# Substitutions in a minibinder against thermonuclease

Target, thermonuclease: MKYVGPSYKPNNQPFCIDDLPMGGFVKVTFLKIVDGDTAHFLLDGKDVTVRFLVINTPEIHPVVKPYANEAKNYTNQVLSKAKTIYLQSDKNDSLYDDTQSHRLLAWIWADYKLLNYQLVEKGYASVRYVNSEKLSYLDDLYKAQDIAIAKKRGIHNKKDDGKEAA

Starting binder: GLSVADFIDGADPNNPELIKLYKKYQKIAKDVLKKLSPETKKKLKRMPKDDFIKFAKELGLDKEGVDLNNLFYVMQDVGYEDYDLNQ

Folding the sequences together gives this model.
């Protein structure tokens, strides 16, 4: 599918983990996948865990939900193939999540495409846990979700009527 | 207090206190959703947390022992499953 989401070429600003500016961009290296909406990156020499802003992929634990592995594989493939990856914080949300892990919250840019958008448009993620209507790409994500719903993609395919592969 | 976010994202999926906490809020969320119109349920699905907290207080859901932040997270989960499964 042709990418029709937000496009942005972030500037190359120096950055360290303690100074991720609200709304700012930082270049990172992909280290390892956790699941469809969470991954590890090398940021200024440190391994950081990032939870992707305001999207939710199906859970792998305690029981693998439908499309959980597909979402994880898609995220892993996109990040593994990307030549450049940027994290972007949002000034209208917390820098860190509410979990005990205290993970960084960010928009994920892979080769200047918004991975958050791609996951939602494919039906591998839903838009969830929105703290503010002022988030930078929220309207784009809802448009992506409406596309995925209309086209019955992924989690929006009527999987409970027996058509879903387990 | 404890946050249901640790359970929802699978960060601590086997913690019995988090499981108990999630189930408590799941019941509250389901009971609330049963009383709401389809139009209101649709609005809740995309409602930002700040607006949800105001709405929940207007409904008197800020009873003793109920954390509206936890309710918001679980309401998003319950509402999403209810919407997708019943379409």
């Amino acid at each position: 599918m042709k990418y029709v989401g937000p496009s942005y070429k972030p500037n190359n600003q120096p950055f360290c983990i303690d100074d991720l500016p609200m709304g700012g961009f930082v270049k990172v290296t992909f280290l390892k996948i956790v699941d469809g909406d969470t991954a590890h990156f090398l940021l200024d020499g440190k391994d950081v865990t990032v939870r992707f802003l305001v999207i939710n992929t199906p859970e792998i634990h305690p029981v693998v939900k439908p499309y959980a592995n597909e979402a994880k594989n898609y995220t892993n493939q996109v990040l593994s193939k990307a030549k450049t990856i940027y994290l972007q914080s949002d000034k209208n949300d917390s820098l860190y999540d509410d979990t005990q892990s205290h993970r960084l919250l960010a928009w994920i840019w892979a080769d200047y495409k918004l991975l958050n958008y791609q996951l939602v448009e494919k039906g591998y993620a839903s838009v969830r846990y929105v703290n503010s209507e002022k988030l930078s790409y929220l309207d784009d994500l809802y448009k992506a979700q409406d596309i995925a719903i209309a086209k019955k993609r992924g989690i929006h395919n009527k999987k409970d009527d027996g058509k879903e592969a387990a | 207090g404890l946050s249901v976010a640790d359970f929802i994202d699978g960060a601590d999926p086997n913690n019995p206190e988090l499981i108990k906490l999630y189930k408590k809020y799941q019941k509250i969320a389901k009971d609330v959703l049963k009383k709401l119109s389809p139009e209101t349920k649709k609005k809740l699905k995309r409602m930002p947390k700040d607006d949800f907290i105001k709405f929940a207080k207007e409904l008197g859901l800020d009873k003793e022992g109920v954390d509206l932040n936890n309710l918001f997270y679980v309401m998003q989960d319950v509402g999403y499953e209810d919407y997708d499964l019943n379409q």

All structures and binding effects here are computed, not measured.

## Variant 1: D to E at position 9

Should we worry that this substitution might wreck binding?

Result: Yes, binding is predicted to worsen.

Binder D9, in helix 1, forms salt bridges with target R51 and R103, close to the target's acidic D37, E59 and D97. With E9, the binder cannot be placed reliably. Glutamate keeps the charge but reaches farther, which may fit poorly among these mixed charges. The starting design remains the template, the best design so far.

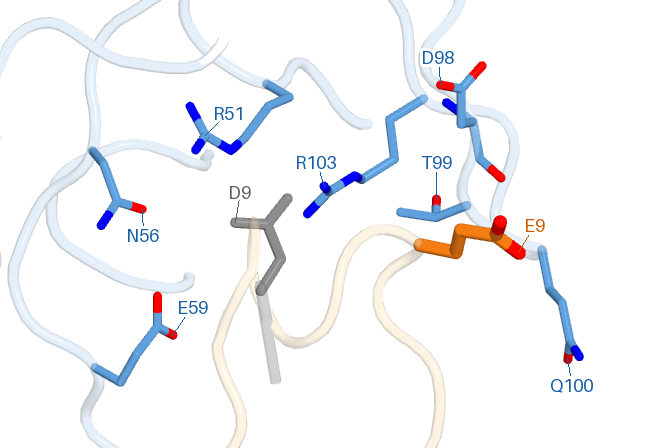
D to E at position 9, overlaid on the template's pose, with the old side chain gray, the new one orange and target residues, including R51, E59 and R103, blue. Dashes in these pictures mark polar contacts in a single prediction; the discussion ignores those that don't recur across predictions.

## Variant 2: E to Y at position 81

Does the binder attach better after this substitution?

Result: No, it is predicted to attach about as before.

Binder E81, in helix 5, has no stable contact with the target. Y81 rests against target R128, as aromatic rings often do with arginine, but this apparently adds little. The template is unchanged.

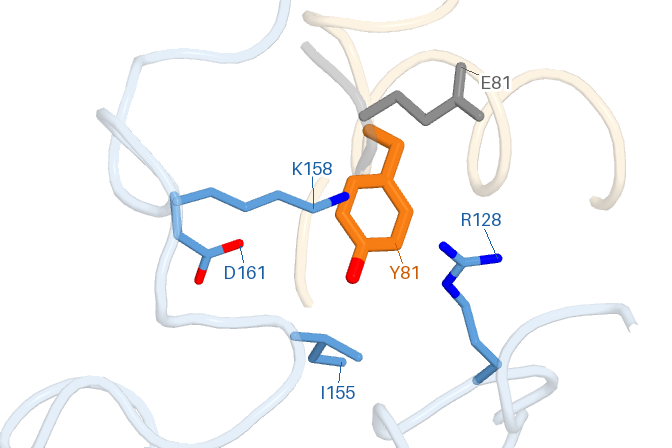
E to Y at position 81, with target R128, I155, K158 and D161.

## Variant 3: I to S at position 8, R to H at 46, D to Q at 50, L to T at 85

What verdict do these substitutions earn?

Result: Unfavourable; predicted binding drops sharply.

In the template, binder I8 lies against target Y129, while binder R46 meets target Y142 and pairs with D146. Binder D50 only grazes the target, and L85 has no lasting contact. The variant has no dependable pose. Losing a hydrophobic contact and a salt bridge could explain this, but no single substitution can be blamed. None is kept.

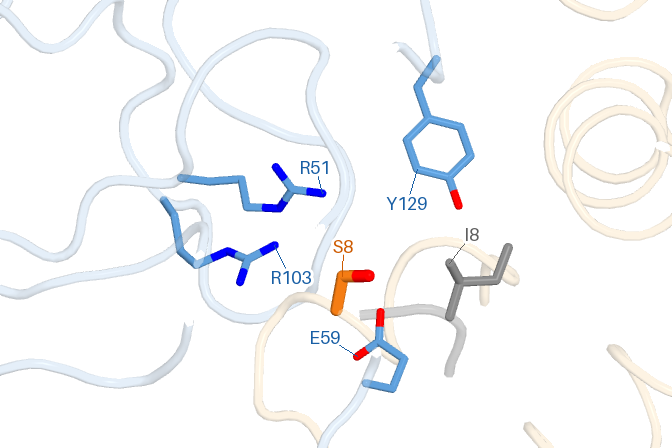
I to S at position 8, overlaid on the template's pose, with target R51, R103 and Y129.

## Variant 4: A to N at position 5, R to D at 46, Y to Q at 73, L to F at 85

Is this variant a stronger or weaker binder than the template?

Result: Much weaker, by prediction.

No convincing complex emerges. Binder D46 would put an acid opposite target D146, and Q73 removes a tyrosine that hydrogen-bonds to target D98 and touches Y129. Binder A5 and L85 have little or no contact to lose. The effects cannot be separated, and the template stands.

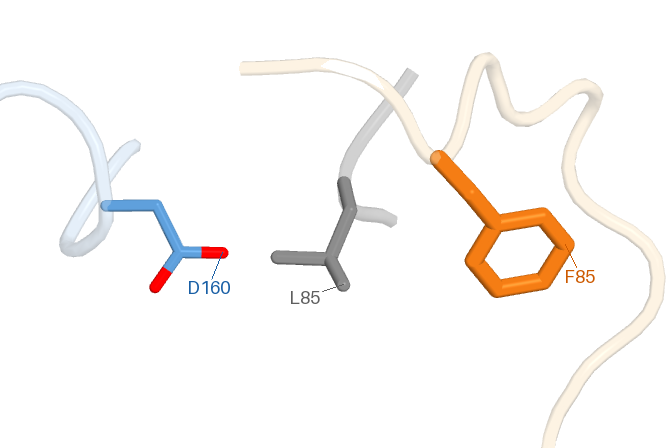
L to F at position 85, overlaid on the template's pose, with target D160.

## Variant 5: Q to A at position 87

Does this substitution damage the interface?

Result: No, binding is expected to hold.

Neither side chain at the binder's C-terminus engages the target steadily. Elsewhere, binder Y80 gains a hydrogen bond to the backbone of target V127, and binder P13 loses contact with target H61, with no clear net effect. The template keeps Q87.

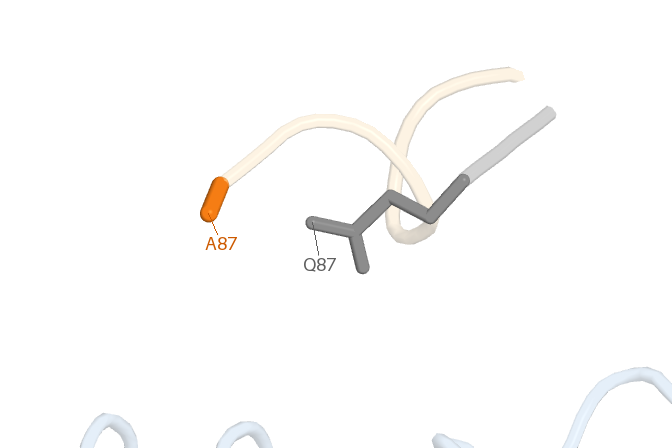
Q to A at position 87, with the old binder overlaid on the new pose and no target residue near enough to draw.

## Variant 6: F to P at position 72

Is the interaction likely to be reinforced by this substitution?

Result: No, it is predicted to be badly undermined.

Binder F72 sits against target Y129, whereas the proline variant finds no reliable placement. Proline removes the aromatic ring and cannot donate a backbone hydrogen bond, so it may also distort helix 5, which carries several interface residues. F72 stays.

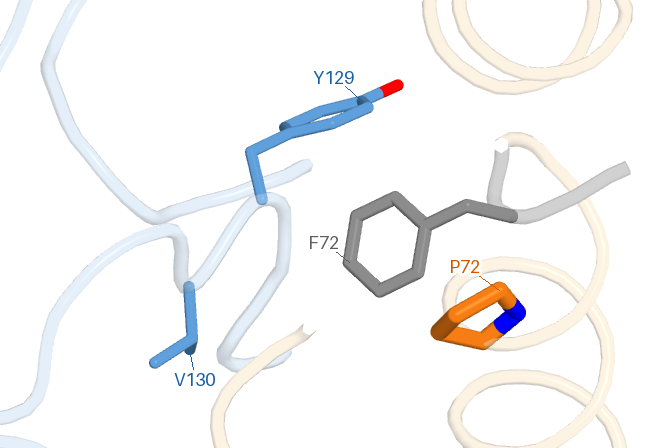
F to P at position 72, with target Y129 and V130.

## Variant 7: A to R at position 5

Is there reason to fear for binding with this substitution?

Result: No, binding is predicted to improve greatly.

Binder A5, in helix 1, only brushes target D98 and T99. R5 lies against target T99 and Y129, and binder D9 gains contact with Y129 and a backbone hydrogen bond to target R103. The longer side chain's fit seems to outweigh its closeness to the target's positive R51 and R103. This variant becomes the template.

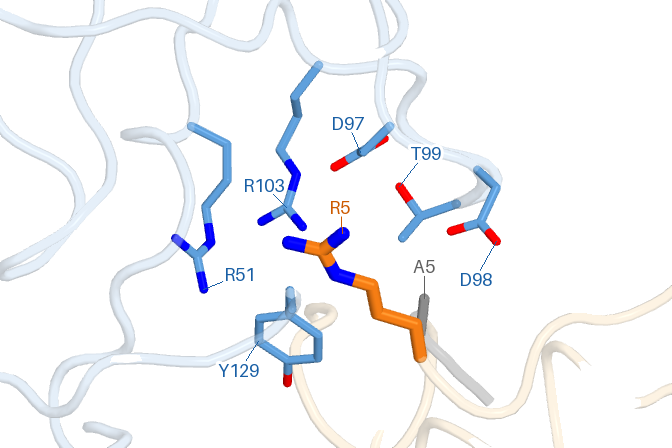
A to R at position 5, with target R51, T99, R103 and Y129.

## Variant 8: R to M at position 5, D to H at 6, D to Y at 9, E to W at 81

Does the binder attach better with these substitutions?

Result: No, it is predicted to attach far less well.

Helix 1 gives up R5, the D6 that hydrogen-bonds to the backbone of target Q100, and the D9 that pairs with target R51 and R103. The resulting pose is uncertain. Disruption of this polar network is a plausible cause, though each substitution's share is unknown. All are discarded.

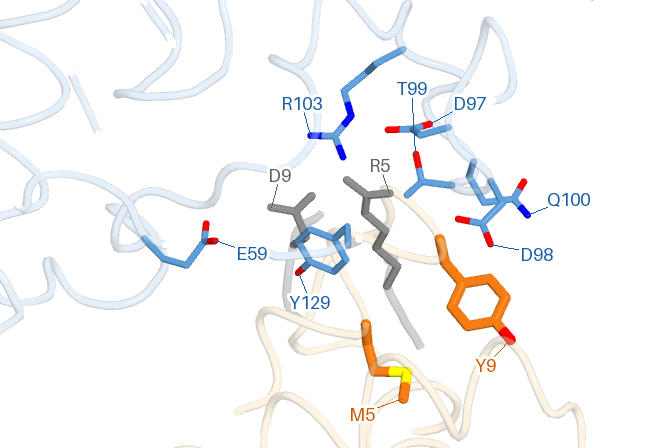
D to Y at position 9 and R to M at position 5, overlaid on the template's pose, with target T99, R103 and Y129.

## Variant 9: S to N at position 3

What is the verdict on this substitution?

Result: Favourable; predicted binding goes up.

Binder S3, in the loop before helix 1, simply touches target D98. N3 hydrogen-bonds to that residue's side chain and backbone, suggesting that the amide has a suitable reach. N3 joins the template.

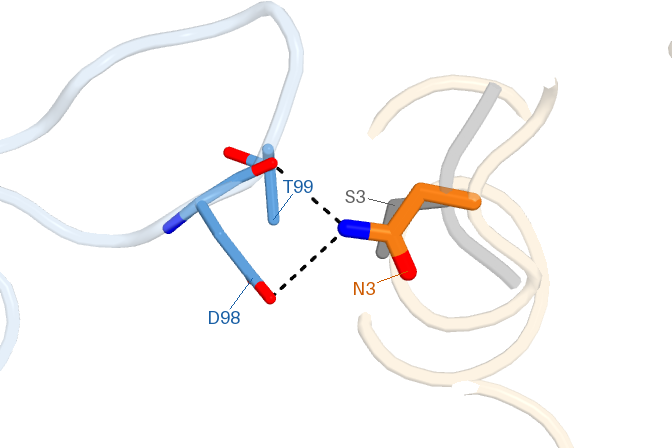
S to N at position 3, with target D98 and T99.

## Variant 10: P to I at position 13, D to S at 51, F to E at 72, Y to E at 73

Does this combination make a stronger or weaker binder?

Result: A far weaker one, as modelled.

Binder P13 and F72 make only glancing contacts in this template, and binder D51 sits near target E133. Binder Y73 engages target D98 and Y129. The variant yields no trustworthy pose; the new glutamates may repel target D98 or unsettle helix 5, but neither is tested alone. The template stands.

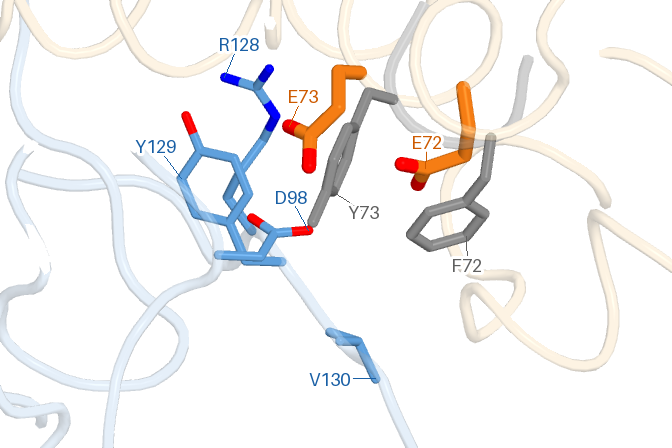
Y to E at position 73 and F to E at position 72, with target D98, Y129 and V130.

## Variant 11: N to V at position 69

Does this substitution harm the interface?

Result: Yes, predicted binding suffers severely.

Binder N69, in helix 5, hydrogen-bonds to target D98. Valine's side chain cannot do so, and its branched shape is less than ideal in a helix. Either could explain why no clear binding mode appears. N69 stays.

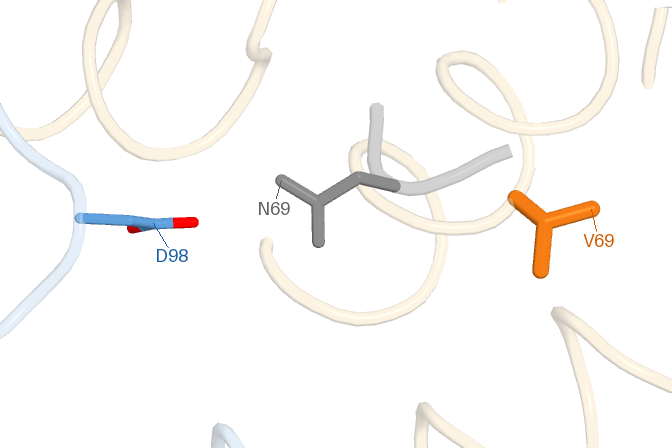
N to V at position 69, overlaid on the template's pose, with target D98.

## Variant 12: D to K at position 51, E to S at 58, G to V at 79, E to Y at 81

Are these substitutions likely to reinforce the interaction?

Result: Yes, it is predicted to be reinforced.

Binder D51, in helix 4, faces a like charge in target E133. K51 instead lies against that glutamate and forms a salt bridge. The other three positions have no stable target contact before or after. The charge reversal is the likeliest explanation, although it is not isolated. All four substitutions enter the template.

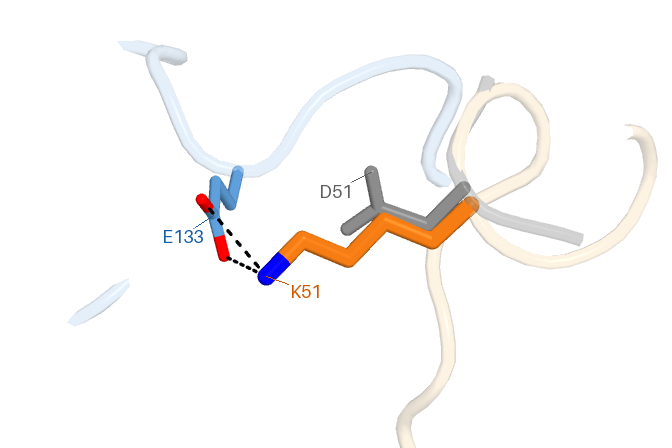
D to K at position 51, with target E133.

## Variant 13: R to E at position 5

Should we worry about binding after this substitution?

Result: Yes, it is predicted to worsen greatly.

Binder E5 still touches target T99 but loses Y129, and binder N69 and Y73 lose their hydrogen bonds to target D98. New contacts from binder I8 and Y80 apparently cannot compensate. An acid looks attractive near target R51 and R103, but may be too short here or repelled by the target's D97 and D98. R5 stays.

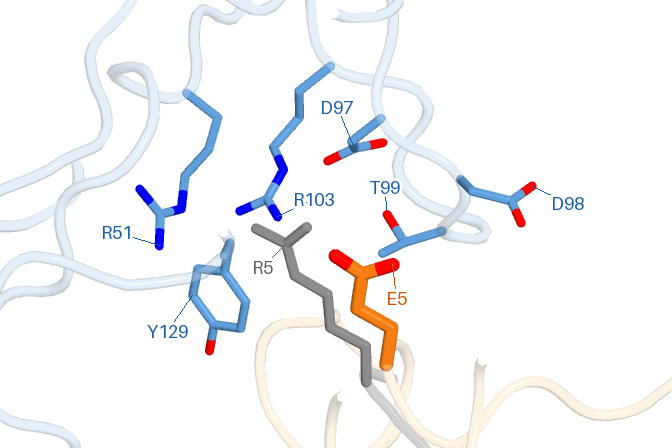
R to E at position 5, with target D97, D98, T99 and Y129.

## Variant 14: R to M at position 46

Does the binder hold the target better after this substitution?

Result: No, it is predicted to hold less well.

Binder M46, in helix 3, preserves the contact with target Y142 and adds a backbone hydrogen bond to it, but the salt bridge to target D146 disappears. The positive charge therefore seems to matter. R46 stays.

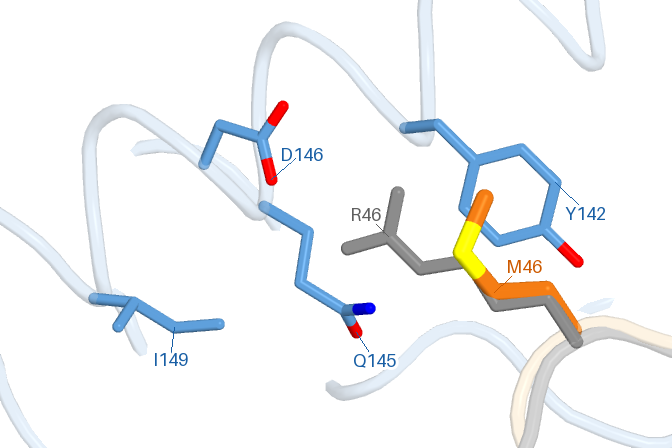
R to M at position 46, with target Y142 and D146.

## Variant 15: Y to N at position 73

How should this substitution be judged?

Result: Neutral; predicted binding is flat.

Binder N73 gives up tyrosine's contacts with target D98, still touches Y129 and gains a backbone hydrogen bond to R128. That gain may offset the losses, which include contacts from binder D9, K49 and K51. The ring appears dispensable, though the template keeps Y73.

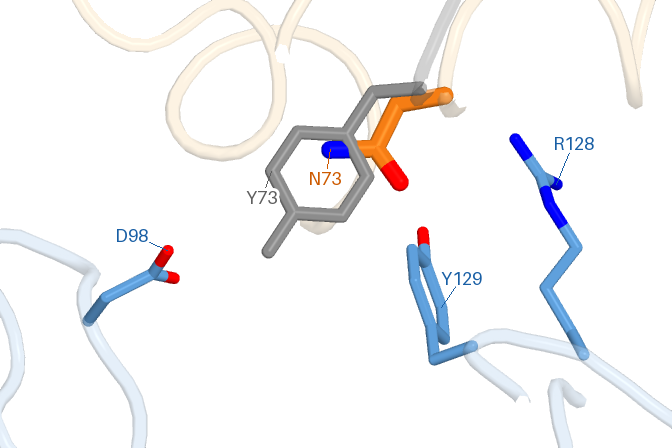
Y to N at position 73, with target D98, R128 and Y129.

## Variant 16: N to R at position 3

Is this variant stronger or weaker than the template?

Result: Much weaker in predicted binding.

Binder R3 trades asparagine's hydrogen bonds to target D98 for a salt bridge with it and a hydrogen bond to the backbone of target T99. Meanwhile, binder D9 nears target D97 and loses its backbone hydrogen bond to R103, and binder K49 loses a hydrogen bond to target N131. The bulkier residue may disturb the wider fit. N3 stays.

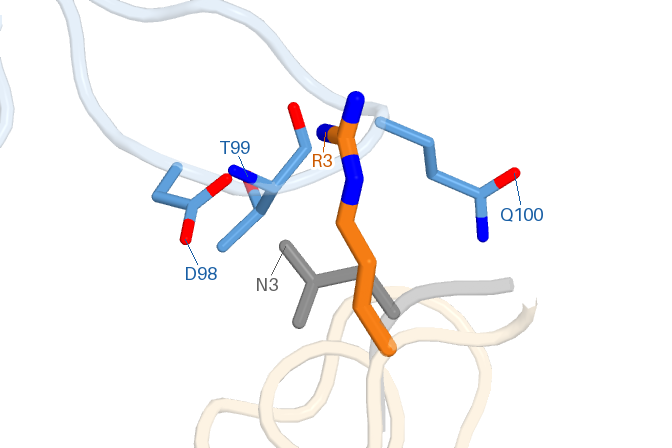
N to R at position 3, with target D98, T99 and Q100.

## Variant 17: A to F at position 11

Is the interface damaged by this substitution?

Result: Yes, binding is expected to suffer.

Binder A11, in a loop, just reaches target S101. F11 spreads across target T99, Q100, S101 and R103. However, binder D9, while gaining a hydrogen bond to target Y129, loses its salt bridge to R51 and backbone hydrogen bond to R103. The ring seems to displace more valuable interactions. A11 stays.

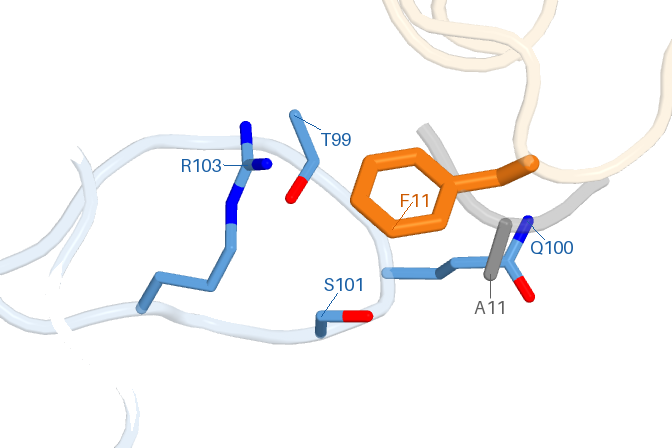
A to F at position 11, with target T99, Q100, S101 and R103.

## Variant 18: D to N at position 6, R to M at 46, K to R at 51, Q to M at 76

Is this combination likely to strengthen the interaction?

Result: No, it is predicted to be heavily undermined.

The binder shifts on the target. Its N6 loses the hydrogen bonds to target Q100, its M46 lacks the salt bridge to target D146, and its M76 lets go of target R128 and Y129. Binder R51 still pairs with target E133. The polar losses probably add up, though only M46 has been tested alone. The template stands.

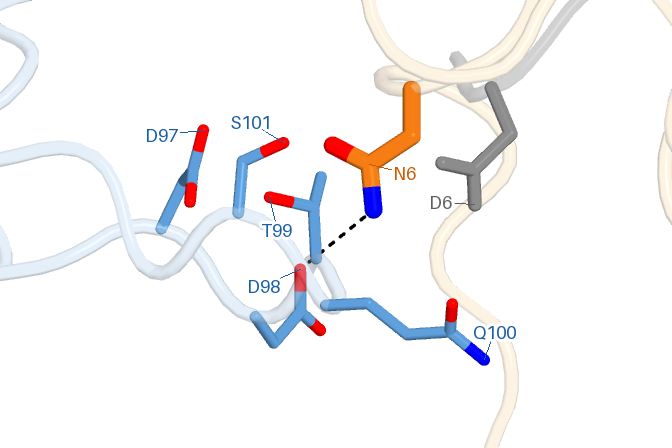
D to N at position 6, with target T99, Q100 and S101.

## The final design

Variant 12 is the overall best, with far better predicted binding than the start. It carries S to N at position 3, A to R at 5, D to K at 51, E to S at 58, G to V at 79 and E to Y at 81.

Final binder: GLNVRDFIDGADPNNPELIKLYKKYQKIAKDVLKKLSPETKKKLKRMPKDKFIKFAKSLGLDKEGVDLNNLFYVMQDVVYYDYDLNQ

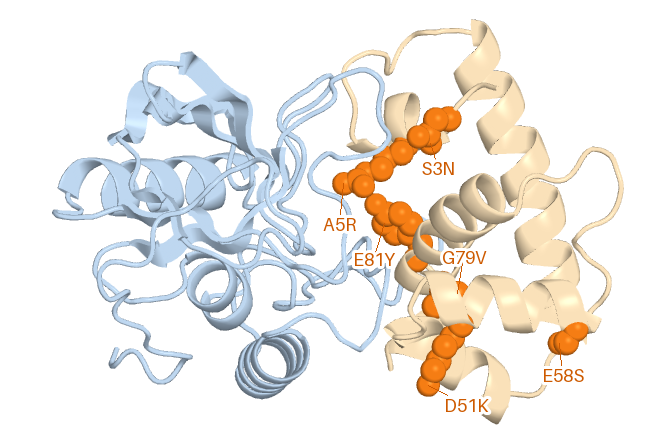
The final complex, with the target pale blue, the binder pale orange and side chains that differ from the start as orange spheres.

## What this target wants from a binder

The predictions favour a largely polar interface with closely matched side-chain lengths. The clearest gains come from binder R5, reaching target T99 and Y129, and binder N3, hydrogen-bonding to target D98. Beside them, binder D6 holds target Q100, and the short acid D9 pairs with target R51 and R103.

Positive side chains appear to suit binder position 46, opposite target D146, and, less certainly, position 51, opposite target E133. Between them, the backbone of binder K49 and D50 bonds to that of target V130 and N131. In helix 5, the modelled interface uses the amides N69, against target D98, and Q76, against the backbone of target Y129, while binder D77 pairs with target R128. Position 73 accepts tyrosine or asparagine, and positions 81 and 87 tolerate the single substitutions tried.

The predictions disfavour arginine at binder position 3, glutamate at 5 or 9, a bulky ring at 11, loss of charge at 46, valine at 69 and proline at 72. They favour added contacts that leave the surrounding hydrogen bonds and salt bridges intact.